Mutations in a minibinder against tomato L18 ribosomal protein Heart Stopper

Target, Heart Stopper (possibly a single domain): MEPFTLDVFISKRFVSASITHRVTCKQVAVVGTNFKDIKAVLKSRSDIPACLSVGQILSDRAREADVYNASYTPRDRDKFVGKIRVVVQSLIDNGIDIKVYLD

Starting binder, 90 residues: SSKRYYRAVRNALANGNVKKAARALDVAKGKMSKKDFKKLFMFFLIQVARNGISGDEVDEELDKVGFNVEDVEDLNEDYSHVDFAALASD

In silico complex, binder last:
């Protein structure tokens, strides 16, 4: 079991993600919708670009904290689709090894 | 101090009580600087993600208290170094 966990939140108005040390519960990297880049992307039909941007920014912040991998456990298997999957794939594409635990 | 708002948000969301967390945010908005409130709001987003709370429920309860995206304006600040666990400590 990885020492770091990925948490993702997506709604109509917000996209955020964080990487947290499983034991201490301290966040080592955080990103949300209140950044200028994310706000500009959220103008119209912006769900996917916002998800890509969250993954890119979070990967940069994770690397600054010397974190290169995390585990992700979807709360509901049906929910590992769409925008959440885009965030996770963006992290992977930007060099963070995400292990997805469906069970 | 501001710890009471962090604890209220954490405790409410740990019990799945988004309504109570949204009320705490609404009260805090009137008692904090915009900068401090945005930090609390980032903590709220972290907690809803960690507790697996649906985006639809969060949006609905925030609407009920009159919360707007503009209440948390764009802020070029990296919260990755904030010790949220200490801010929410009992």
């Amino acid at each position: 079991m990885e020492p770091f966990t990925l948490d993702v939140f997506i709604s109509k108005r917000f996209v955020s993600a964080s990487i947290t040390h499983r034991v201490t519960c301290k966040q080592v990297a955080v990103v949300g919708t209140n950044f200028k880049d994310i706000k500009a992307v959220l103008k119209s039909r912006s769900d996917i670009p916002a998800c890509l941007s969250v993954g890119q920014i979070l990967s940069d912040r994770a690397r600054e904290a010397d974190v290169y991998n995390a585990s992700y456990t979807p709360r509901d298997r049906d929910k590992f689709v769409g925008k959440i999957r885009v965030v996770v794939q963006s992290l992977i594409d930007n060099g963070i090894d995400i292990k997805v635990y469906l069970d | 101090s501001s710890k009471r708002y962090y604890r209220a948000v954490r405790n409410a969301l740990a019990n799945g009580n988004v309504k109570k967390a949204a009320r705490a945010l609404d009260v805090a908005k009137g008692k904090m600087s915009k900068k401090d409130f945005k930090k609390l709001f980032m903590f709220f987003l972290i907690q809803v993600a960690r507790n697996g709370i649906s985006g639809d429920e969060v949006d609905e309860e925030l609407d009920k208290v009159g919360f707007n995206v503009e209440d948390v304006e764009d802020l070029n600040e990296d919260y990755s170094h904030v010790d949220f666990a200490a801010l929410a400590s009992d």

The site lay on the target's strands and adjoining loops. Binder helix 3 covered target F9, F14 and V30, helix 4 met the target loop at S11 to R13, and helix 5 reached target A29 and R61. All structures and binding effects here were computed, and none was measured. Each candidate was compared with the baseline, the best design up to that point. Residues belong to the binder unless marked as the target's.

The first candidate combined L45→I, F67→Y and E77→K. L45 had packed against target F9, F14 and S16, while F67 and E77 made only glancing contact. The variant was predicted to bind worse. I45 kept only target F9, and the binder shifted, separating F41 from target F14. Thinner hydrophobic packing may have contributed, but no single mutation could be blamed.

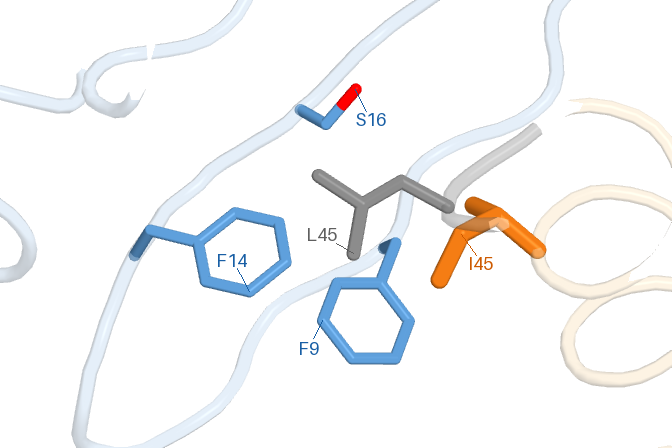
L45→I beside target F9, F14 and S16, with the old side chain gray, the new one orange and target residues blue. Only one of the repeated predictions is pictured each time, with dashes for its possible hydrogen bonds; only those that persist from model to model count as bonds in the text.

M42→L replaced a methionine resting on target V30, V31 and G32. The modelled outcome was essentially no change. L42 only grazed target Q27 and V30, but the shifted pose added a salt bridge from E73 to target K39, which perhaps compensated.

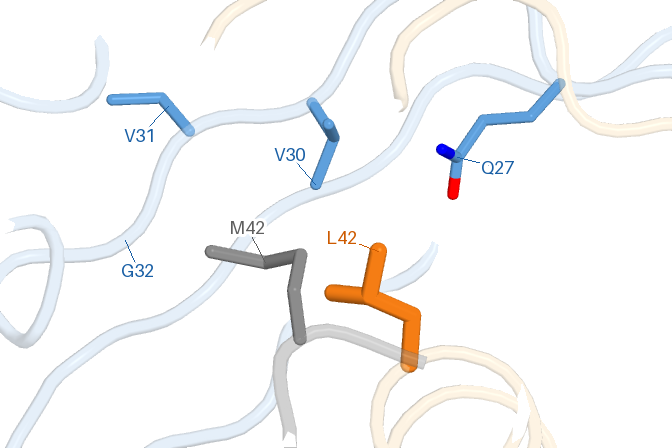
M42→L with target Q27, V30, V31 and G32.

V48→K altered a helix 3 residue packed against target F9. Its predicted effect on binding was strongly unfavorable. The binder could no longer be placed reliably, plausibly because a long, charged side chain is costly to bury in a hydrophobic contact.

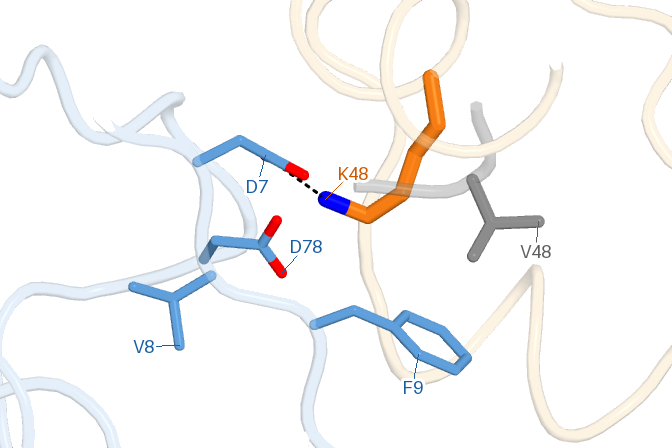
V48→K with target D7, V8 and F9.

L45→V shortened the side chain lying on target F9, F14 and S16. The computed interaction was preserved. V45 merely brushed target F9 and S16, suggesting that leucine's full reach was dispensable. The starting design remained the baseline.

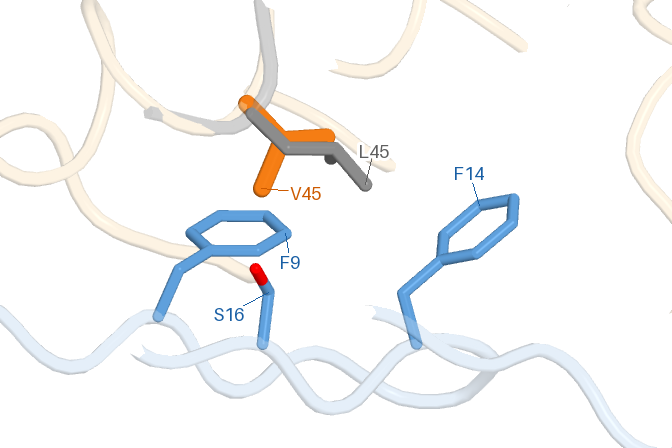
L45→V with target F9, F14 and S16.

N76→P changed a loop residue with no persistent target contact. This variant was predicted to bind better and became the baseline. P76 also lacked a steady partner, but the pose moved, bringing D56 against target K12 and D59 against target R13. Proline restricts the backbone and may have acted through loop shape.

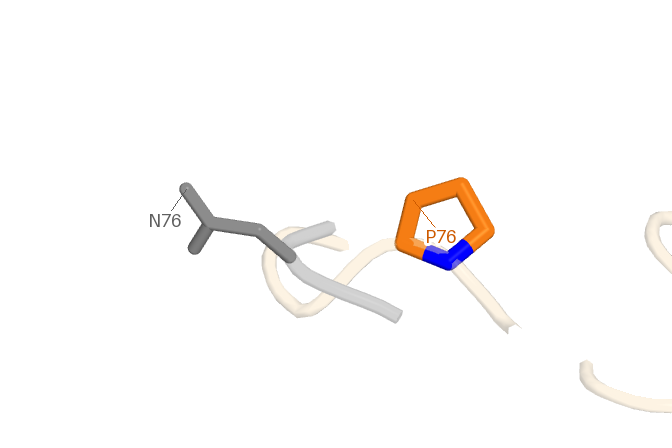
N76→P, with the old binder laid onto the new pose and no target residue near enough to draw.

E73→A removed a glutamate that now packed against target K36 and formed a salt bridge with target K39. The expected result was no real change in engagement. A73 kept the main-chain hydrogen bond to target K36, so the side-chain contacts apparently added little.

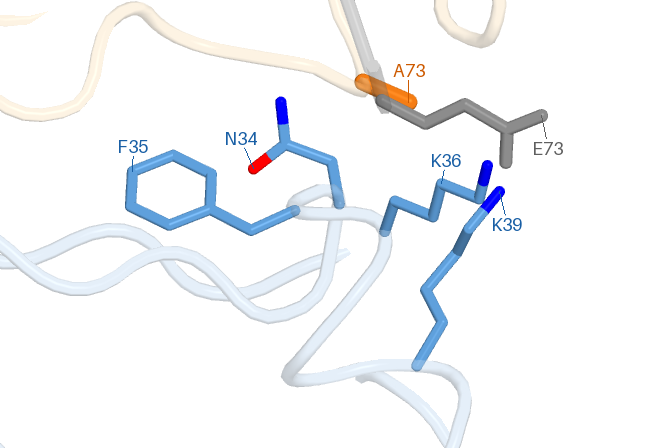
E73→A with target K36 and K39.

L45→Q put an amide where leucine touched target F9 and F14. The predicted effect was neutral. In a shifted pose, Q45 lay against target F14 and S16 and hydrogen-bonded to target N34, possibly offsetting the lost hydrophobic contact.

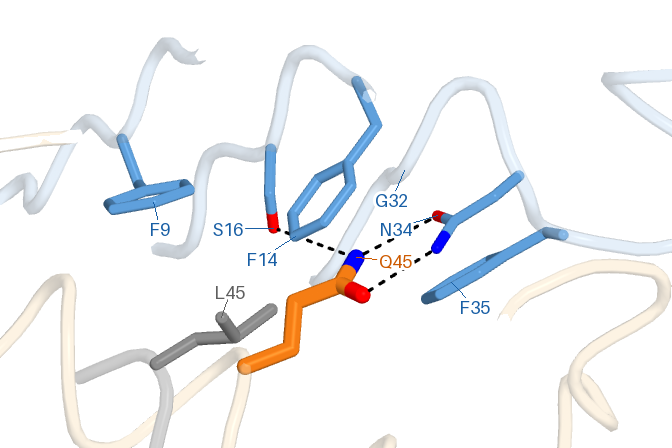
L45→Q with target F9, F14, S16 and N34.

The next candidate carried D59→W, E70→D and E77→H. D59 had hydrogen-bonded to target S11 and leaned on target R13, while neither glutamate had a steady partner. The modelled interaction was weakened. W59 spread over target F9, S11, R13 and F14, and H77 reached target R61, but main-chain hydrogen bonds to target K36 and Q27 disappeared elsewhere. Those losses may have outweighed the added packing, although the mutations were not tested separately.

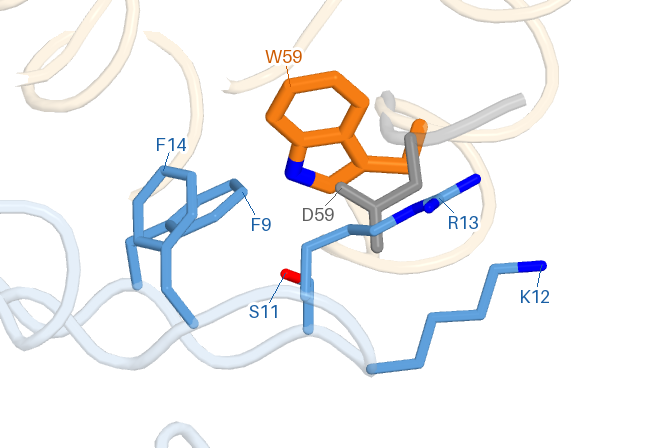
D59→W with target F9, S11, R13 and F14.

D74→Q neutralized a loop residue salt-bridged to target K36. The variant was predicted to bind much like the baseline. Q74 settled against target F35, and a new salt bridge between E70 and target R45 may have balanced the loss.

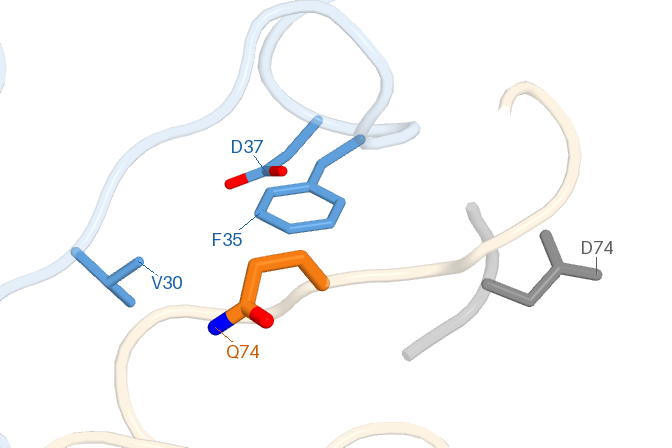
D74→Q with target V30, F35 and D37, the old binder laid onto the new pose.

L45→F introduced an aromatic ring where leucine met target F9 and F14. The computed outcome was a large loss, and no reliable bound arrangement emerged. Since valine and glutamine had been tolerated, the position probably lacked room for a bulky, rigid side chain.

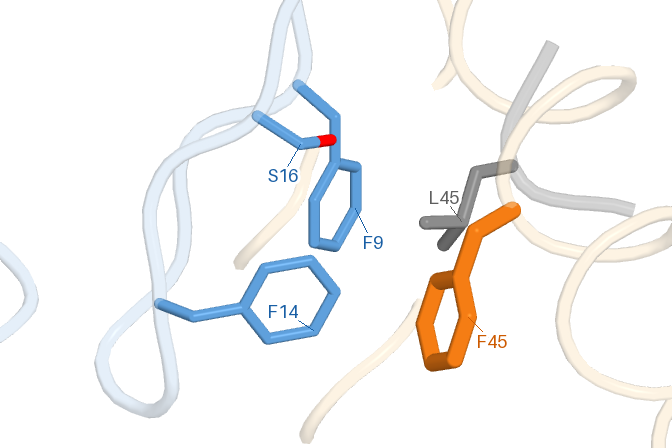
L45→F with target F9, F14 and S16.

L45→M, E73→V and D74→Y were made together, replacing the same leucine and the residues salt-bridged to target K39 and K36. The prediction was strongly unfavorable. As the pose shifted, M45 kept only target F9, V73 met target F14, and Y74 skimmed target F35. Each salt bridge had been expendable alone, so losing both, or disturbing the helix 3 packing, may have been responsible.

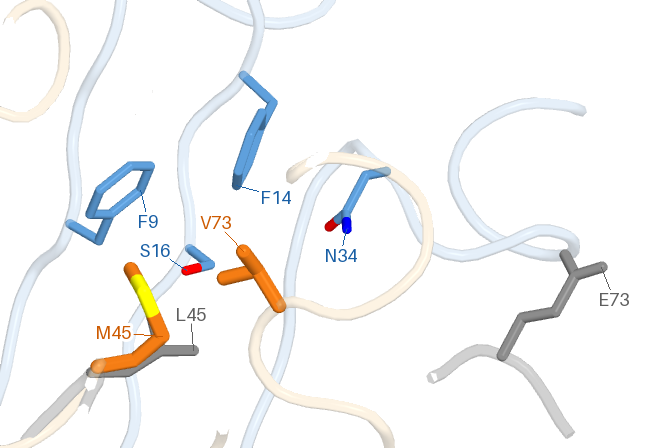
E73→V and L45→M with target F9, F14, S16 and N34, the old binder laid onto the new pose.

Another candidate combined A49→G, V69→D and D74→N. A49 had lightly touched target D7 and V8, V69 had no stable contact, and D74 paired with target K36. The predicted interaction was greatly strengthened, and all three mutations joined P76 in the baseline. D69 formed a salt bridge with target R13 and packed against target F14, N74 made a main-chain hydrogen bond with target N34, and G49 stayed in marginal contact. I46 also regained target Q27 and V30. Better anchoring of the loop was a plausible cause, but credit could not be divided among the mutations.

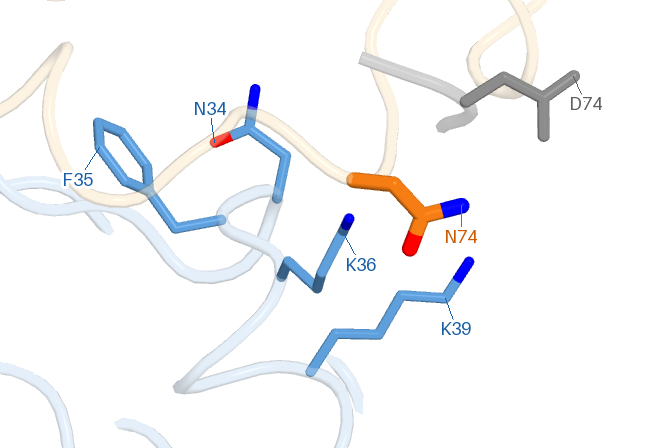
D74→N with target N34, F35, K36 and K39, the old binder laid onto the new pose.

Y79→E replaced a helix 5 ring resting on target F35. This variant was expected to bind worse. E79 found no lasting contact, and S80 and H81 lost hydrogen bonds to the backbone of target V30 and V28. The aromatic contact had probably helped hold the helix against that strand.

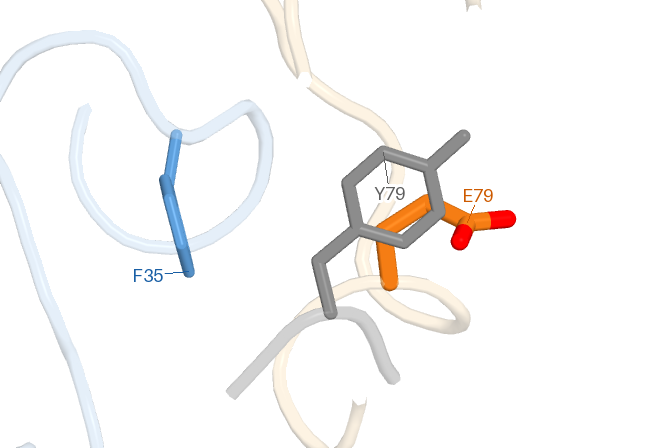
Y79→E with target F35.

N74→E changed the residue whose main chain bonded to target N34. The modelled outcome was a loss of engagement. That bond vanished, the pose shifted, and E74 only brushed target T33 and D37. A longer acidic side chain near target D37 may have unsettled the loop arrangement adopted with asparagine.

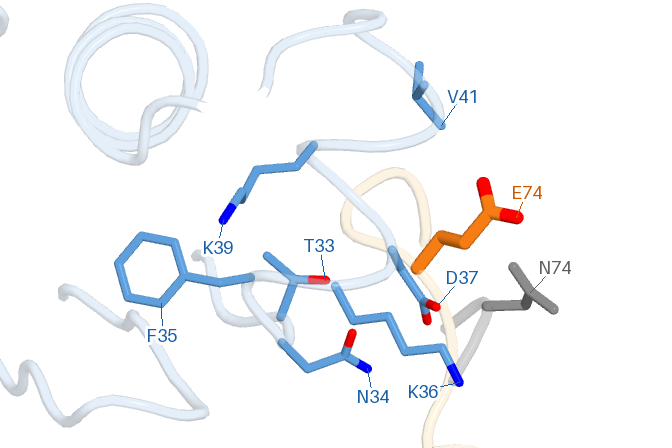
N74→E with target T33, N34, K36 and D37.

I46→Q placed a polar group where isoleucine packed against target Q27 and V30. The predicted effect was strongly unfavorable. Q46 left both residues and hydrogen-bonded to target D7, apparently a poor exchange for nonpolar packing on the strand.

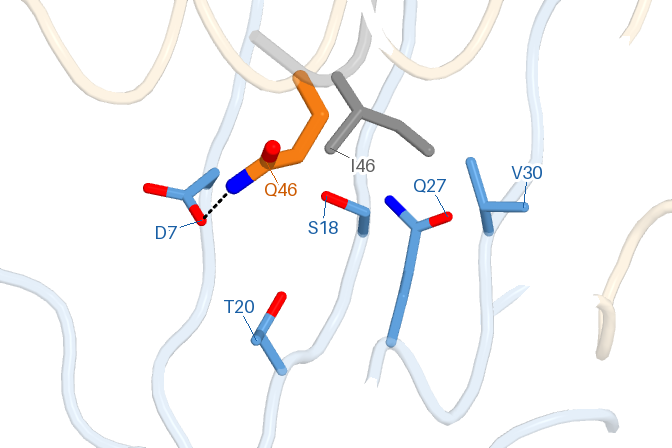
I46→Q with target D7, Q27 and V30.

G52→D added a side chain to a loop glycine in faint contact with target R75. The computed interaction was undermined. D52 formed salt bridges with target R75 and K79, yet S80 and H81 lost hydrogen bonds to the backbone of target V30 and V28. The new charge pairs may have drawn the binder away from that strand, or the loop may have needed glycine's flexibility.

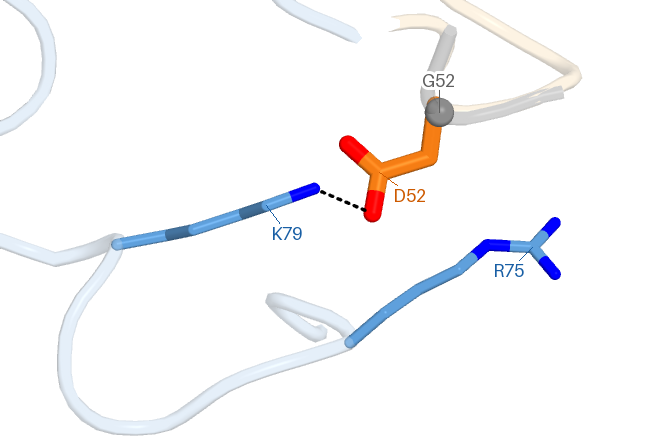
G52→D with target R75 and K79.

The best design carried A49→G, V69→D, D74→N and N76→P. It was predicted to bind far better than the start, with a confidently modelled interface.

Final binder: SSKRYYRAVRNALANGNVKKAARALDVAKGKMSKKDFKKLFMFFLIQVGRNGISGDEVDEELDKVGFNDEDVENLPEDYSHVDFAALASD

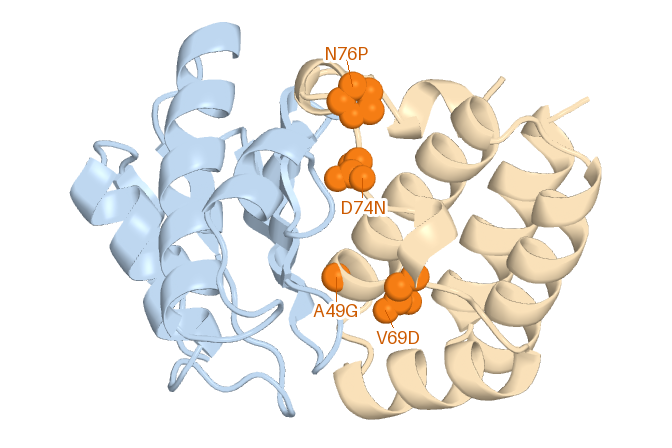
The final complex, with the target pale blue, the binder pale orange and side chains that differ from the start as orange spheres.

Overall, the predictions favored a hydrophobic face on helix 3, with I46 against target Q27 and V30 and V48 against target F9. Position 45 accepted leucine, valine or glutamine. Around this core, the best model placed acidic D59, D63 and D69 at target R13, paired R50 with target D7, and set aromatic Y79 on target F35. Proline was favored at 76, and G49, D69 and N74 were favored as a set. Hydrogen bonds to the target backbone, from N74 and L75 to target N34 and from S80 and H81 to target V30 and V28, appeared worth protecting even when extra salt bridges were available. The predictions argued against glutamine at 46, lysine at 48, a bulky ring at 45, aspartate at 52, and glutamate at 74 or 79.